Editing a nanobody against prefoldin

Target, prefoldin from Scenedesmaceae (possibly a single domain of it): MPEEKRQQEDLQPFIELQEKLAMNISFQQAVQQQLQRSMISTKRSELTLQELSSMSNSVPMYKQVGKAYFMAPMQQVVDELKDDISGSQDEAKKLVQQREHADKAIRATEAEIQELMKAHPEAVKQLAAMGS

Starting nanobody, numbered sequentially like the target: QVQLVESGGGLVQAGGSLRLSCAASGLIFSSSTNGWFRQAPGKEREFVAAIDDKGNTKYADSVKGRFTISRDNSKNTQYLQMNSLKPEDTAVYYCAALRRHSPRTNVPIFYWGQGTQVTVSS

A model of the two together, with the target as the first chain:
């Protein structure tokens, strides 16, 4: 009866790969949420720039520095918004790369699971008993 | 993150009863198929019972009539009522959940708890 020993070994690698797959998917979802927040922040800054383009340069502008507000020239506010947009765009590029890396890890783990399923039909039968 | 936490295991004499509980976070039991597996020393992990999102139940032949799976959707918790326990029921019992819809993958995702020991003495 060596079948029990082999089937226990087969199930353990399945459990580990299923956990790895779930972790990679959770990570990708977190990265996607960060990307969406970065895109919203960038859009907000872009809309602020658009509104400023219709205003007189003589309108007083105030910016927050710590807990205080200070008057600043409109051009300084505009320049800082442009820098914020550029930084947010750089962050978004990094997040897209992380999302693509996570996608590759998910697909690689899927392939490992499918290969394990082909090699261990006994383990597949036990898992299928629940899913039917 | 999905977490499944089992409780209610222990030592009981043959003919006795135990009720296992499994609480979930990060996954909604009422939207999944969930259930129980068990693993005795030196044996493979085997299916025990399942309940789907519609409340349909399925049991292994060895436990039919003795075990009952149920779910409390308000607590996101599933239960395994084990009656007429036999020494052969001695095992680590694992809570399991199958996510039916995963837009990120076509491979079914099973989530597992850490297990709770059930020991049935003669």
């Amino acid at each position: 009866m060596p079948e029990e020993k082999r089937q226990q070994e087969d199930l353990q690698p399945f459990i580990e790969l299923q956990e790895k797959l779930a972790m990679n998917i959770s990570f990708q979802q977190a990265v996607q949420q960060q990307l969406q927040r970065s895109m919203i922040s960038t859009k907000r800054s872009e809309l602020t720039l658009q509104e400023l383009s219709s205003m007189s340069n003589s309108v007083p502008m105030y910016k927050q520095v710590g807990k205080a507000y200070f008057m600043a020239p409109m051009q300084q506010v505009v320049d800082e918004l442009k820098d914020d947009i550029s930084g947010s765009q750089d962050e978004a590029k990094k997040l897209v790369q992380q999302r693509e890396h996570a996608d590759k890890a998910i697909r690689a783990t899927e392939a490992e699971i499918q290969e394990l399923m082909k090699a261990h039909p006994e383990a597949v039968k036990q898992l299928a008993a629940m899913g039917s | 993150q999905v977490q499944l936490v089992e409780s209610g295991g222990g030592l009981v004499q043959a003919g006795g009863s135990l009720r296992l509980s499994c609480a979930a976070s990060g996954l909604i039991f009422s939207s999944s198929t969930n259930g129980w597996f068990r693993q005795a020393p030196g044996k493979e992990r085997e299916f025990v019972a399942a309940i789907d999102d519609k409340g349909n139940t399925k049991y292994a032949d060895s436990v039919k009539g003795r075990f009952t799976i149920s779910r409390d959707n308000s607590k996101n918790t599933q239960y395994l009522q084990m009656n007429s326990l036999k020494p052969e029921d001695t095992a680590v019992y694992y809570c399991a959940a199958l996510r039916r819809h995963s837009p990120r993958t076509n491979v079914p995702i099973f989530y597992w708890g850490q297990g709770t020991q059930v020991t049935v003495s003669s």

Every structure and outcome described here came from computational prediction, and no binding was measured.

Round 1. The edits Arg104Tyr and Val107Leu both lay in the binder's CDR3 loop. Arg104 had rested against target Ile25, and Val107 against target Leu21, Glu110 and Ile113. The edited binder was predicted to outbind the starting design and became the running best. Tyr104 spread across target Ile25, Gln28 and Gln29 and formed a backbone hydrogen bond with target Arg107, while Leu107 kept Glu110 and Ile113 but gave up Leu21. Elsewhere, binder Ala50 reached target Met130, and binder Pro108 lost a backbone hydrogen bond to target Gln18. A broad aromatic ring may cover this helical surface better than a flexible arginine, although neither edit was tested alone.

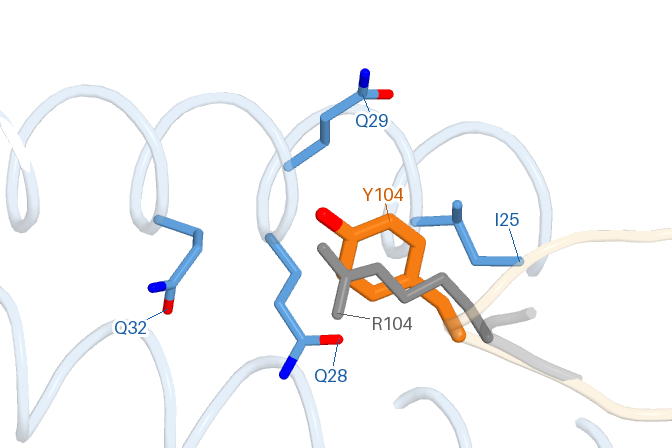
Arg104Tyr beside target Ile25, Gln28, Gln29 and Gln32, with the old side chain gray, the new one orange and the target's residues blue. Throughout, dashed lines are the polar contacts of just the one model drawn; only those that persist from model to model count as bonds in the text.

Round 2. Thr33Phe in CDR1 was paired with Thr105Trp in CDR3. Thr33 had touched target Met130, while Thr105 had lain against target Ile25 and hydrogen-bonded to target Glu110. The predicted outcome was a greatly destabilized complex, and both edits were dropped. The variant could not be placed reliably on the target, so its contacts were unknown. Large rings may not have fitted where threonines had sat, and tryptophan lacks the hydroxyl that suited Glu110.

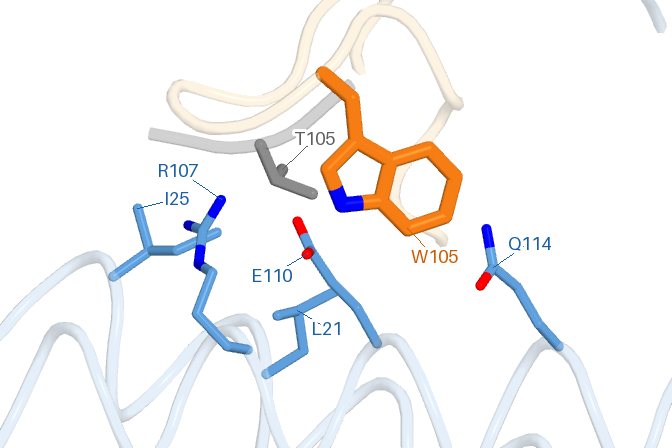
Thr105Trp, drawn on the earlier design's pose, among target Leu21, Ile25, Arg107, Glu110 and Gln114.

Round 3. This round combined Gly35Pro in CDR1 with Tyr111Gly in CDR3. Gly35 had only grazed target Met130, and Tyr111 had covered target Ala22. The variant lost much of its predicted affinity and was set aside. No dependable binding geometry emerged. Proline restricts the backbone and glycine loosens it while removing the side chain, so either could have disturbed the shape of the binding surface.

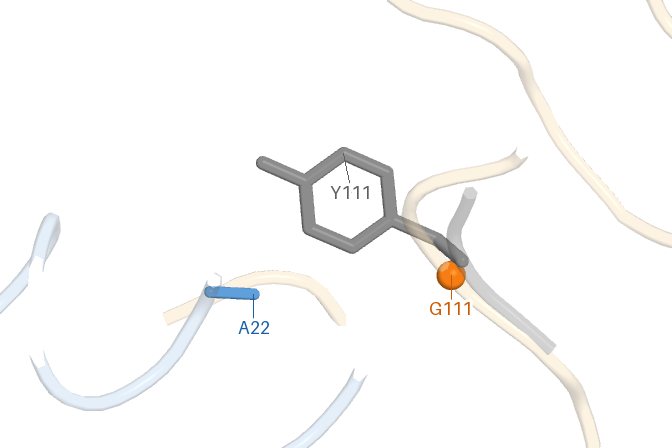
Tyr111Gly next to target Ala22, overlaid on the earlier pose.

Round 4. Thr33Ser came with the CDR3 edits Leu98Ala and Tyr104Arg. Thr33 had contacted target Met130, Leu98 target Gly131, and Tyr104 target Ile25, Gln28, Gln29 and Arg107. This binder was predicted to underperform the running best by a wide margin and was not kept. Its position on the target was uncertain. Arg104 had been compatible with the starting complex, so trimming the side chains near Met130 and Gly131 may have compounded the loss of the ring.

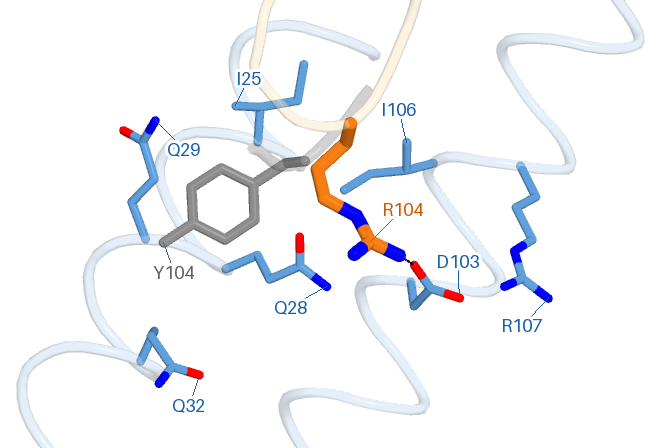
Tyr104Arg with nearby target residues, including Ile25, Gln28, Gln29 and Arg107.

Round 5. Leu107Asp, Ile109Val and Tyr111Ile all fell in CDR3. Leu107 had leaned on target Glu110 and Ile113, Ile109 on target Ala22 and Ile25, and Tyr111 on Ala22. Together the edits severely destabilized the modelled complex and were discarded. No new contacts could be read with confidence. Aspartate was a plausible cause, since it would put a negative charge beside a glutamate and a nonpolar isoleucine.

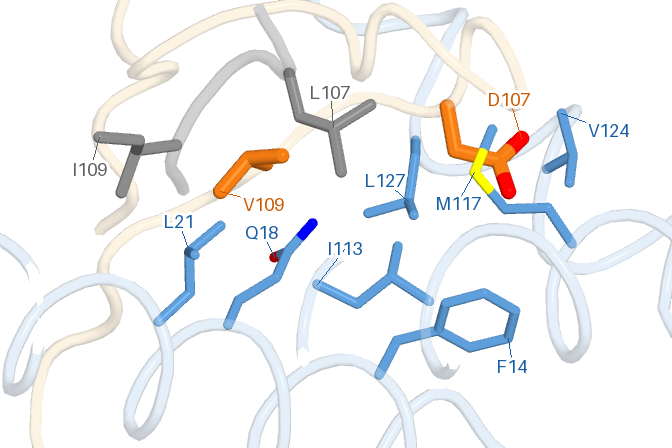
Ile109Val and Leu107Asp on the earlier pose, near target residues including Gln18, Leu21 and Ile113.

Round 6. The CDR3 edits were Leu107Val, Phe110Gln and Tyr111Gln. Leu107 had met target Glu110 and Ile113, Phe110 had nestled among target Gln18, Leu127 and Met130, and Tyr111 had covered target Ala22. The variant's predicted affinity fell sharply, and the running best stood. The prediction settled on no clear arrangement. Valine had already occupied position 107 in the starting design, which made the exchange of two aromatic rings for polar amides the likelier explanation.

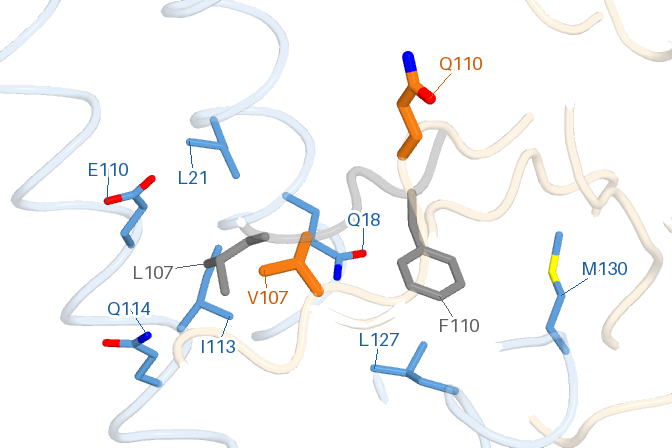
Phe110Gln and Leu107Val on the earlier pose, with target residues including Gln18, Glu110, Ile113, Leu127 and Met130.

Round 7. Thr33Asn was joined by Arg100Leu and Ile109Leu in CDR3. Thr33 had touched target Met130, Arg100 had brushed target Gly131 and Ser132, and Ile109 had sat on target Ala22 and Ile25. The binder with these edits was computed to fall far short of the running best and was dropped. It had no trustworthy placement. Losing a polar, charged group near the end of the target chain or changing the branching at 109 might have mattered, but the effects could not be separated.

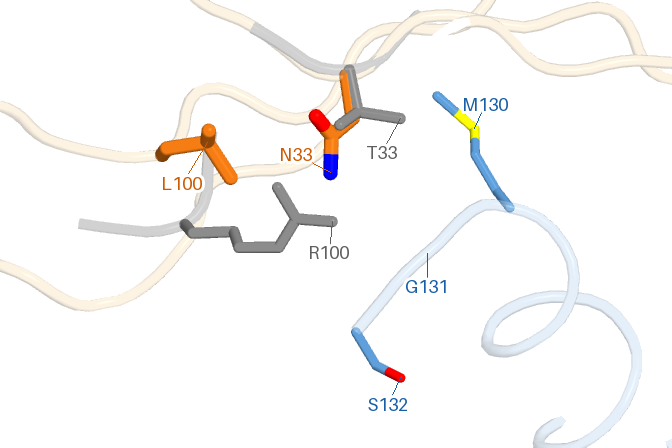
Thr33Asn and Arg100Leu beside target Met130, Gly131 and Ser132, shown on the earlier pose.

Round 8. Thr33Asn and Ile109Val were tried with Lys54Gly in CDR2. Thr33 had contacted target Met130 and Ile109 target Ala22 and Ile25, whereas Lys54 had no lasting partner on the target. The predicted result was a far less stable complex, so the running best was retained. The binding geometry was unresolved, and the earlier contacts did not explain so large a loss. A glycine at 54 might have acted indirectly by making CDR2 more flexible.

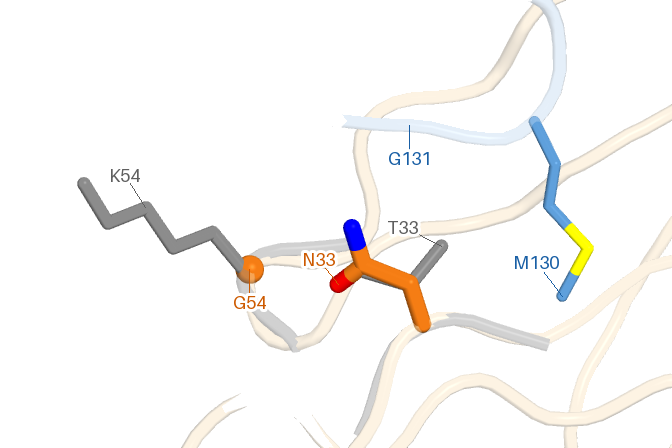
Thr33Asn and Lys54Gly, laid onto the earlier pose with target Met130 and Gly131.

Round 9. The edits were Gly35Ser and Phe110Ile. Gly35 had made only glancing contact with target Met130, while Phe110 had pressed against target Gln18, Leu127 and Met130. The variant lost predicted affinity and was not carried forward. Ser35 found no consistent partner, and Ile110 touched Gln18 and made a backbone hydrogen bond to it but no longer reached Leu127 or Met130. Binder Pro108 regained its bond to Gln18, yet framework Phe47 lost both its contact with Met130 and its backbone hydrogen bond to target Gln126. Isoleucine was probably too short to span this nonpolar patch, though the serine may have contributed.

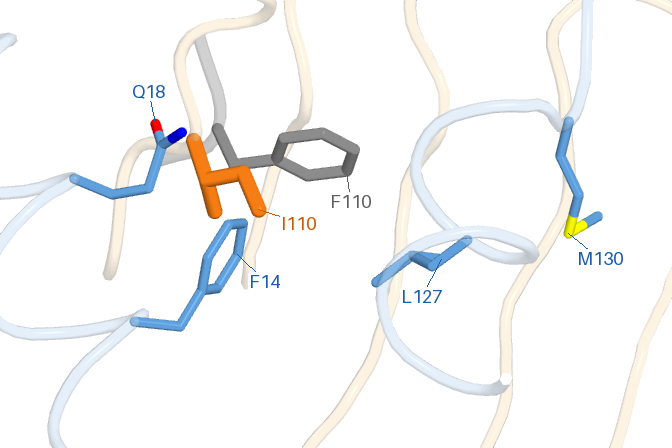
Phe110Ile among target Phe14, Gln18, Leu127 and Met130.

Round 10. CDR3 received Leu98Met, Asn106Lys and Ile109Val. Leu98 had rested on target Gly131, Asn106 had skimmed target Glu110, and Ile109 had contacted target Ala22 and Ile25. This binder was predicted to outbind the running best and replaced it, with all three edits kept. Met98 stayed on Gly131, Lys106 still only skimmed Glu110, and Val109 retained just Ala22. Binder Lys58 exchanged its hydrogen bond to the backbone of target Ala129 for simple packing. These contacts did not account for the gain, although attraction between the new lysine and Glu110 was one possibility.

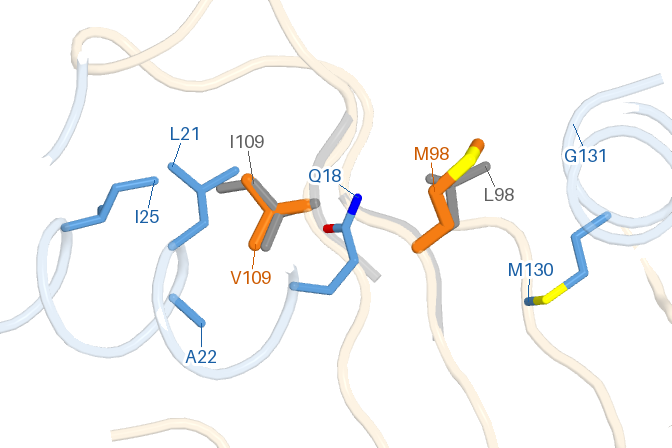
Ile109Val and Leu98Met with target residues including Ala22, Ile25, Met130 and Gly131.

Round 11. Tyr104Ala was combined with Leu107Lys. Tyr104 had lain across target Ile25, Gln28 and Gln29, with a backbone hydrogen bond to target Arg107, and Leu107 had touched target Glu110 and Ile113. The pair strongly destabilized the predicted complex and was rejected. No reliable picture of the interface resulted. Alanine would leave most of the ring's footprint uncovered, and lysine, despite complementing Glu110 in charge, may have been a poor neighbor for Ile113.

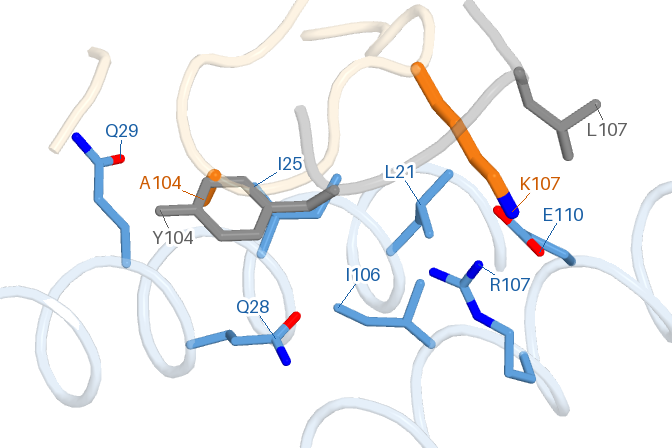
Tyr104Ala and Leu107Lys on the earlier pose, near target residues including Ile25, Gln28, Gln29 and Glu110.

Round 12. The edits were Met98Tyr, Tyr104Ser and Phe110Arg. Met98 had contacted target Gly131, Tyr104 the patch around target Ile25, and Phe110 target Gln18, Leu127 and Met130. The variant suffered a large drop in computed affinity and was abandoned. Its contacts could not be assigned. Burying a charge against Leu127 and Met130 would probably be costly, and the smaller residue at 104 or the bulkier one at 98 could have added to the loss.

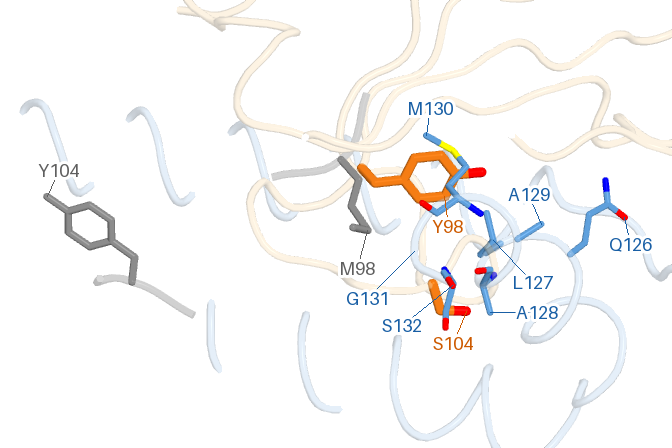
Tyr104Ser and Met98Tyr on the earlier pose, with the target stretch from Gln126 to Ser132.

Round 13. Ala50Met and Lys58Leu in CDR2 accompanied Tyr104Gln. Ala50 had touched target Met130, Lys58 target Ala129, and Tyr104 target Ile25, Gln28, Gln29 and Arg107. The binder carrying them was expected to bind far more weakly than the running best, which stayed in place. The prediction could not seat it with any certainty. Methionine may have crowded Met130. Every replacement of Tyr104 had also coincided with a large loss, though always in the company of other edits.

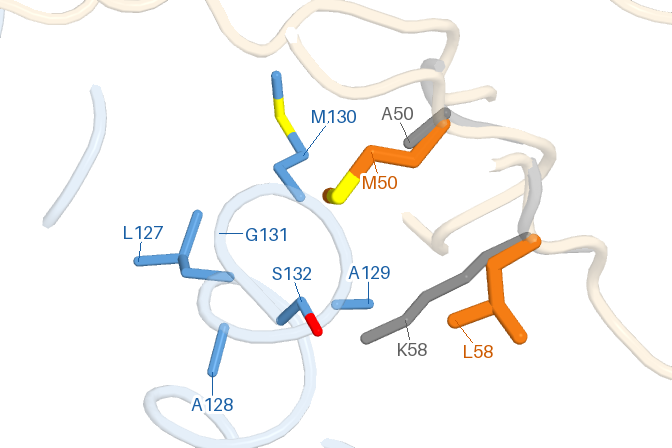
Lys58Leu and Ala50Met, superimposed on the earlier pose beside target Leu127 through Ser132.

Round 14. Thr33Asn and Asn34Met in CDR1 were made with Asp52Asn in CDR2. Thr33 had lain against target Met130 and hydrogen-bonded to its backbone, Asn34 had scarcely reached that residue, and Asp52 had no persistent target contact. The edits were predicted to stabilize the complex, and all three passed into a new running best. Asn33 kept the hydrogen bond without the packing, Met34 remained marginal, and Asn52 gained a hydrogen bond to the backbone of target Ser132. Binder Met98 also reached Met130. Unlike aspartate, asparagine has a side chain that donates hydrogen bonds, which may suit this exposed backbone, but no edit was isolated. With Thr33Asn and Ile109Val both now accepted, Lys54Gly became the main suspect in round 8, albeit in a different background.

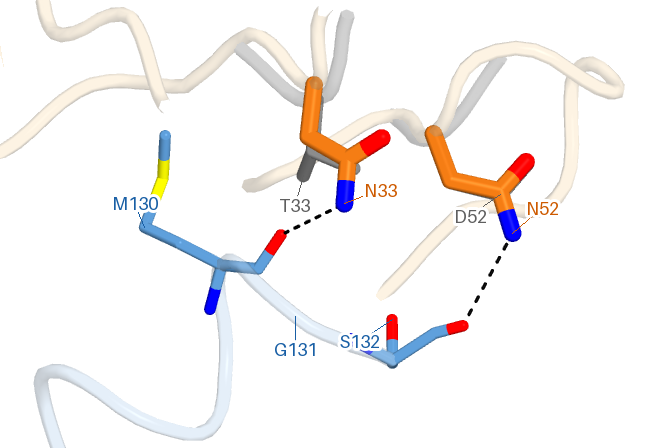
Thr33Asn and Asp52Asn next to target Met130, Gly131 and Ser132.

Round 15. Asn52Ile was paired with Tyr111Arg. Asn52 had hydrogen-bonded to the backbone of target Ser132, and Tyr111 had covered target Ala22. The variant lost a great deal of predicted affinity and was not retained. No convincing complex was obtained. An isoleucine side chain cannot form that hydrogen bond, and a charged arginine was probably a poorer cover for alanine's methyl group than a flat ring.

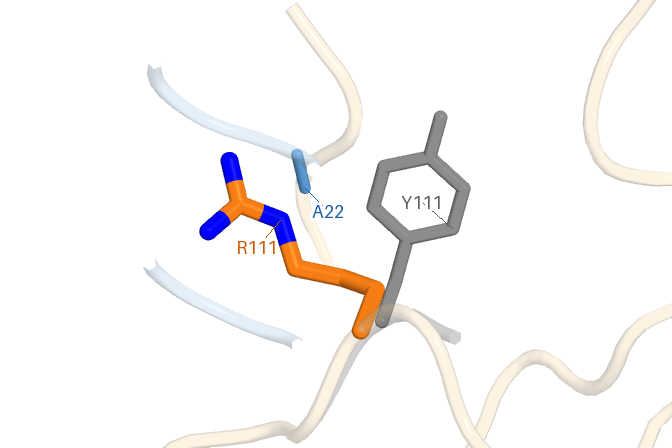
Tyr111Arg beside target Ala22, drawn on the earlier pose.

Round 16. Asn52Ile came with Thr105Ser and Leu107Phe. Asn52 had bonded to the backbone of target Ser132, Thr105 had touched target Ile25 and bonded to target Glu110, and Leu107 had rested on Glu110 and target Ile113. The computed outcome was a heavily destabilized complex, and the edits were discarded. The binder's orientation was again uncertain. The missing amide at 52, the missing methyl at 105 and the added bulk at 107 were all possible causes.

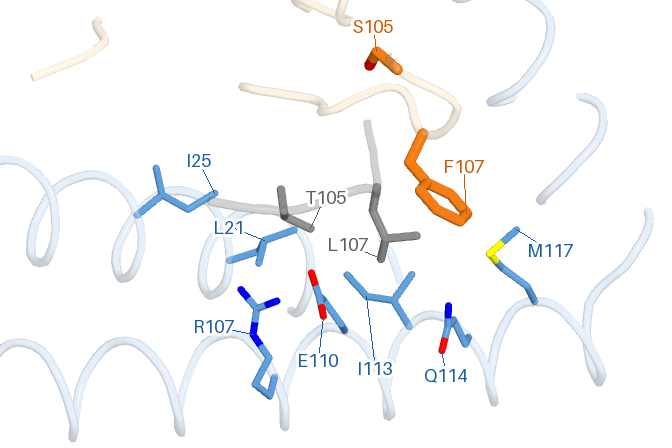
Thr105Ser and Leu107Phe on the earlier pose, among target residues including Leu21, Ile25, Glu110 and Ile113.

The best design overall came from round 14 and carried Thr33Asn, Asn34Met, Asp52Asn, Leu98Met, Arg104Tyr, Asn106Lys, Val107Leu and Ile109Val. It was predicted to bind far better than the starting nanobody, although its modelled interface was only moderately certain.

Final sequence: QVQLVESGGGLVQAGGSLRLSCAASGLIFSSSNMGWFRQAPGKEREFVAAINDKGNTKYADSVKGRFTISRDNSKNTQYLQMNSLKPEDTAVYYCAAMRRHSPYTKLPVFYWGQGTQVTVSS

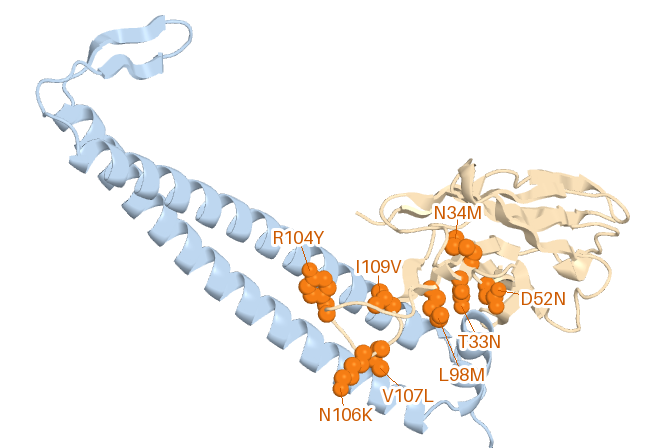
The whole final complex, with the target pale blue, the binder pale orange and the side chains that differ from the start as orange spheres.

On the target's helices, the predictions favored a largely aromatic and aliphatic CDR3 surface. Binder Tyr104 covered target Ile25, Gln28 and Gln29, Phe110 bridged target Gln18, Leu127 and Met130, and Tyr111 lay over target Ala22. Smaller side chains sat between the rings: a threonine at 105 bonding to target Glu110, a leucine at 107 against target Ile113, and a valine at 109 against target Ala22 and Ile25. The unedited framework residues Phe37, Arg45, Phe47 and Trp112 extended the interface over target residues including Leu11, Ile15 and Gln126.

At the end of the target chain, from Met130 to Ser132, the predictions favored side chains that hydrogen-bond to backbone, namely binder Asn33, Asn52 and Arg100, with a small Ala50 and a flexible Met98 against Met130. They disfavored designs that removed the rings at binder positions 104, 110 or 111, put charge at 107, 110 or 111, added much bulk at 33, 50 or 105, placed isoleucine at 52, or introduced proline or glycine into the loops. Because every round changed several residues at once, each of these preferences remained an inference from combined edits.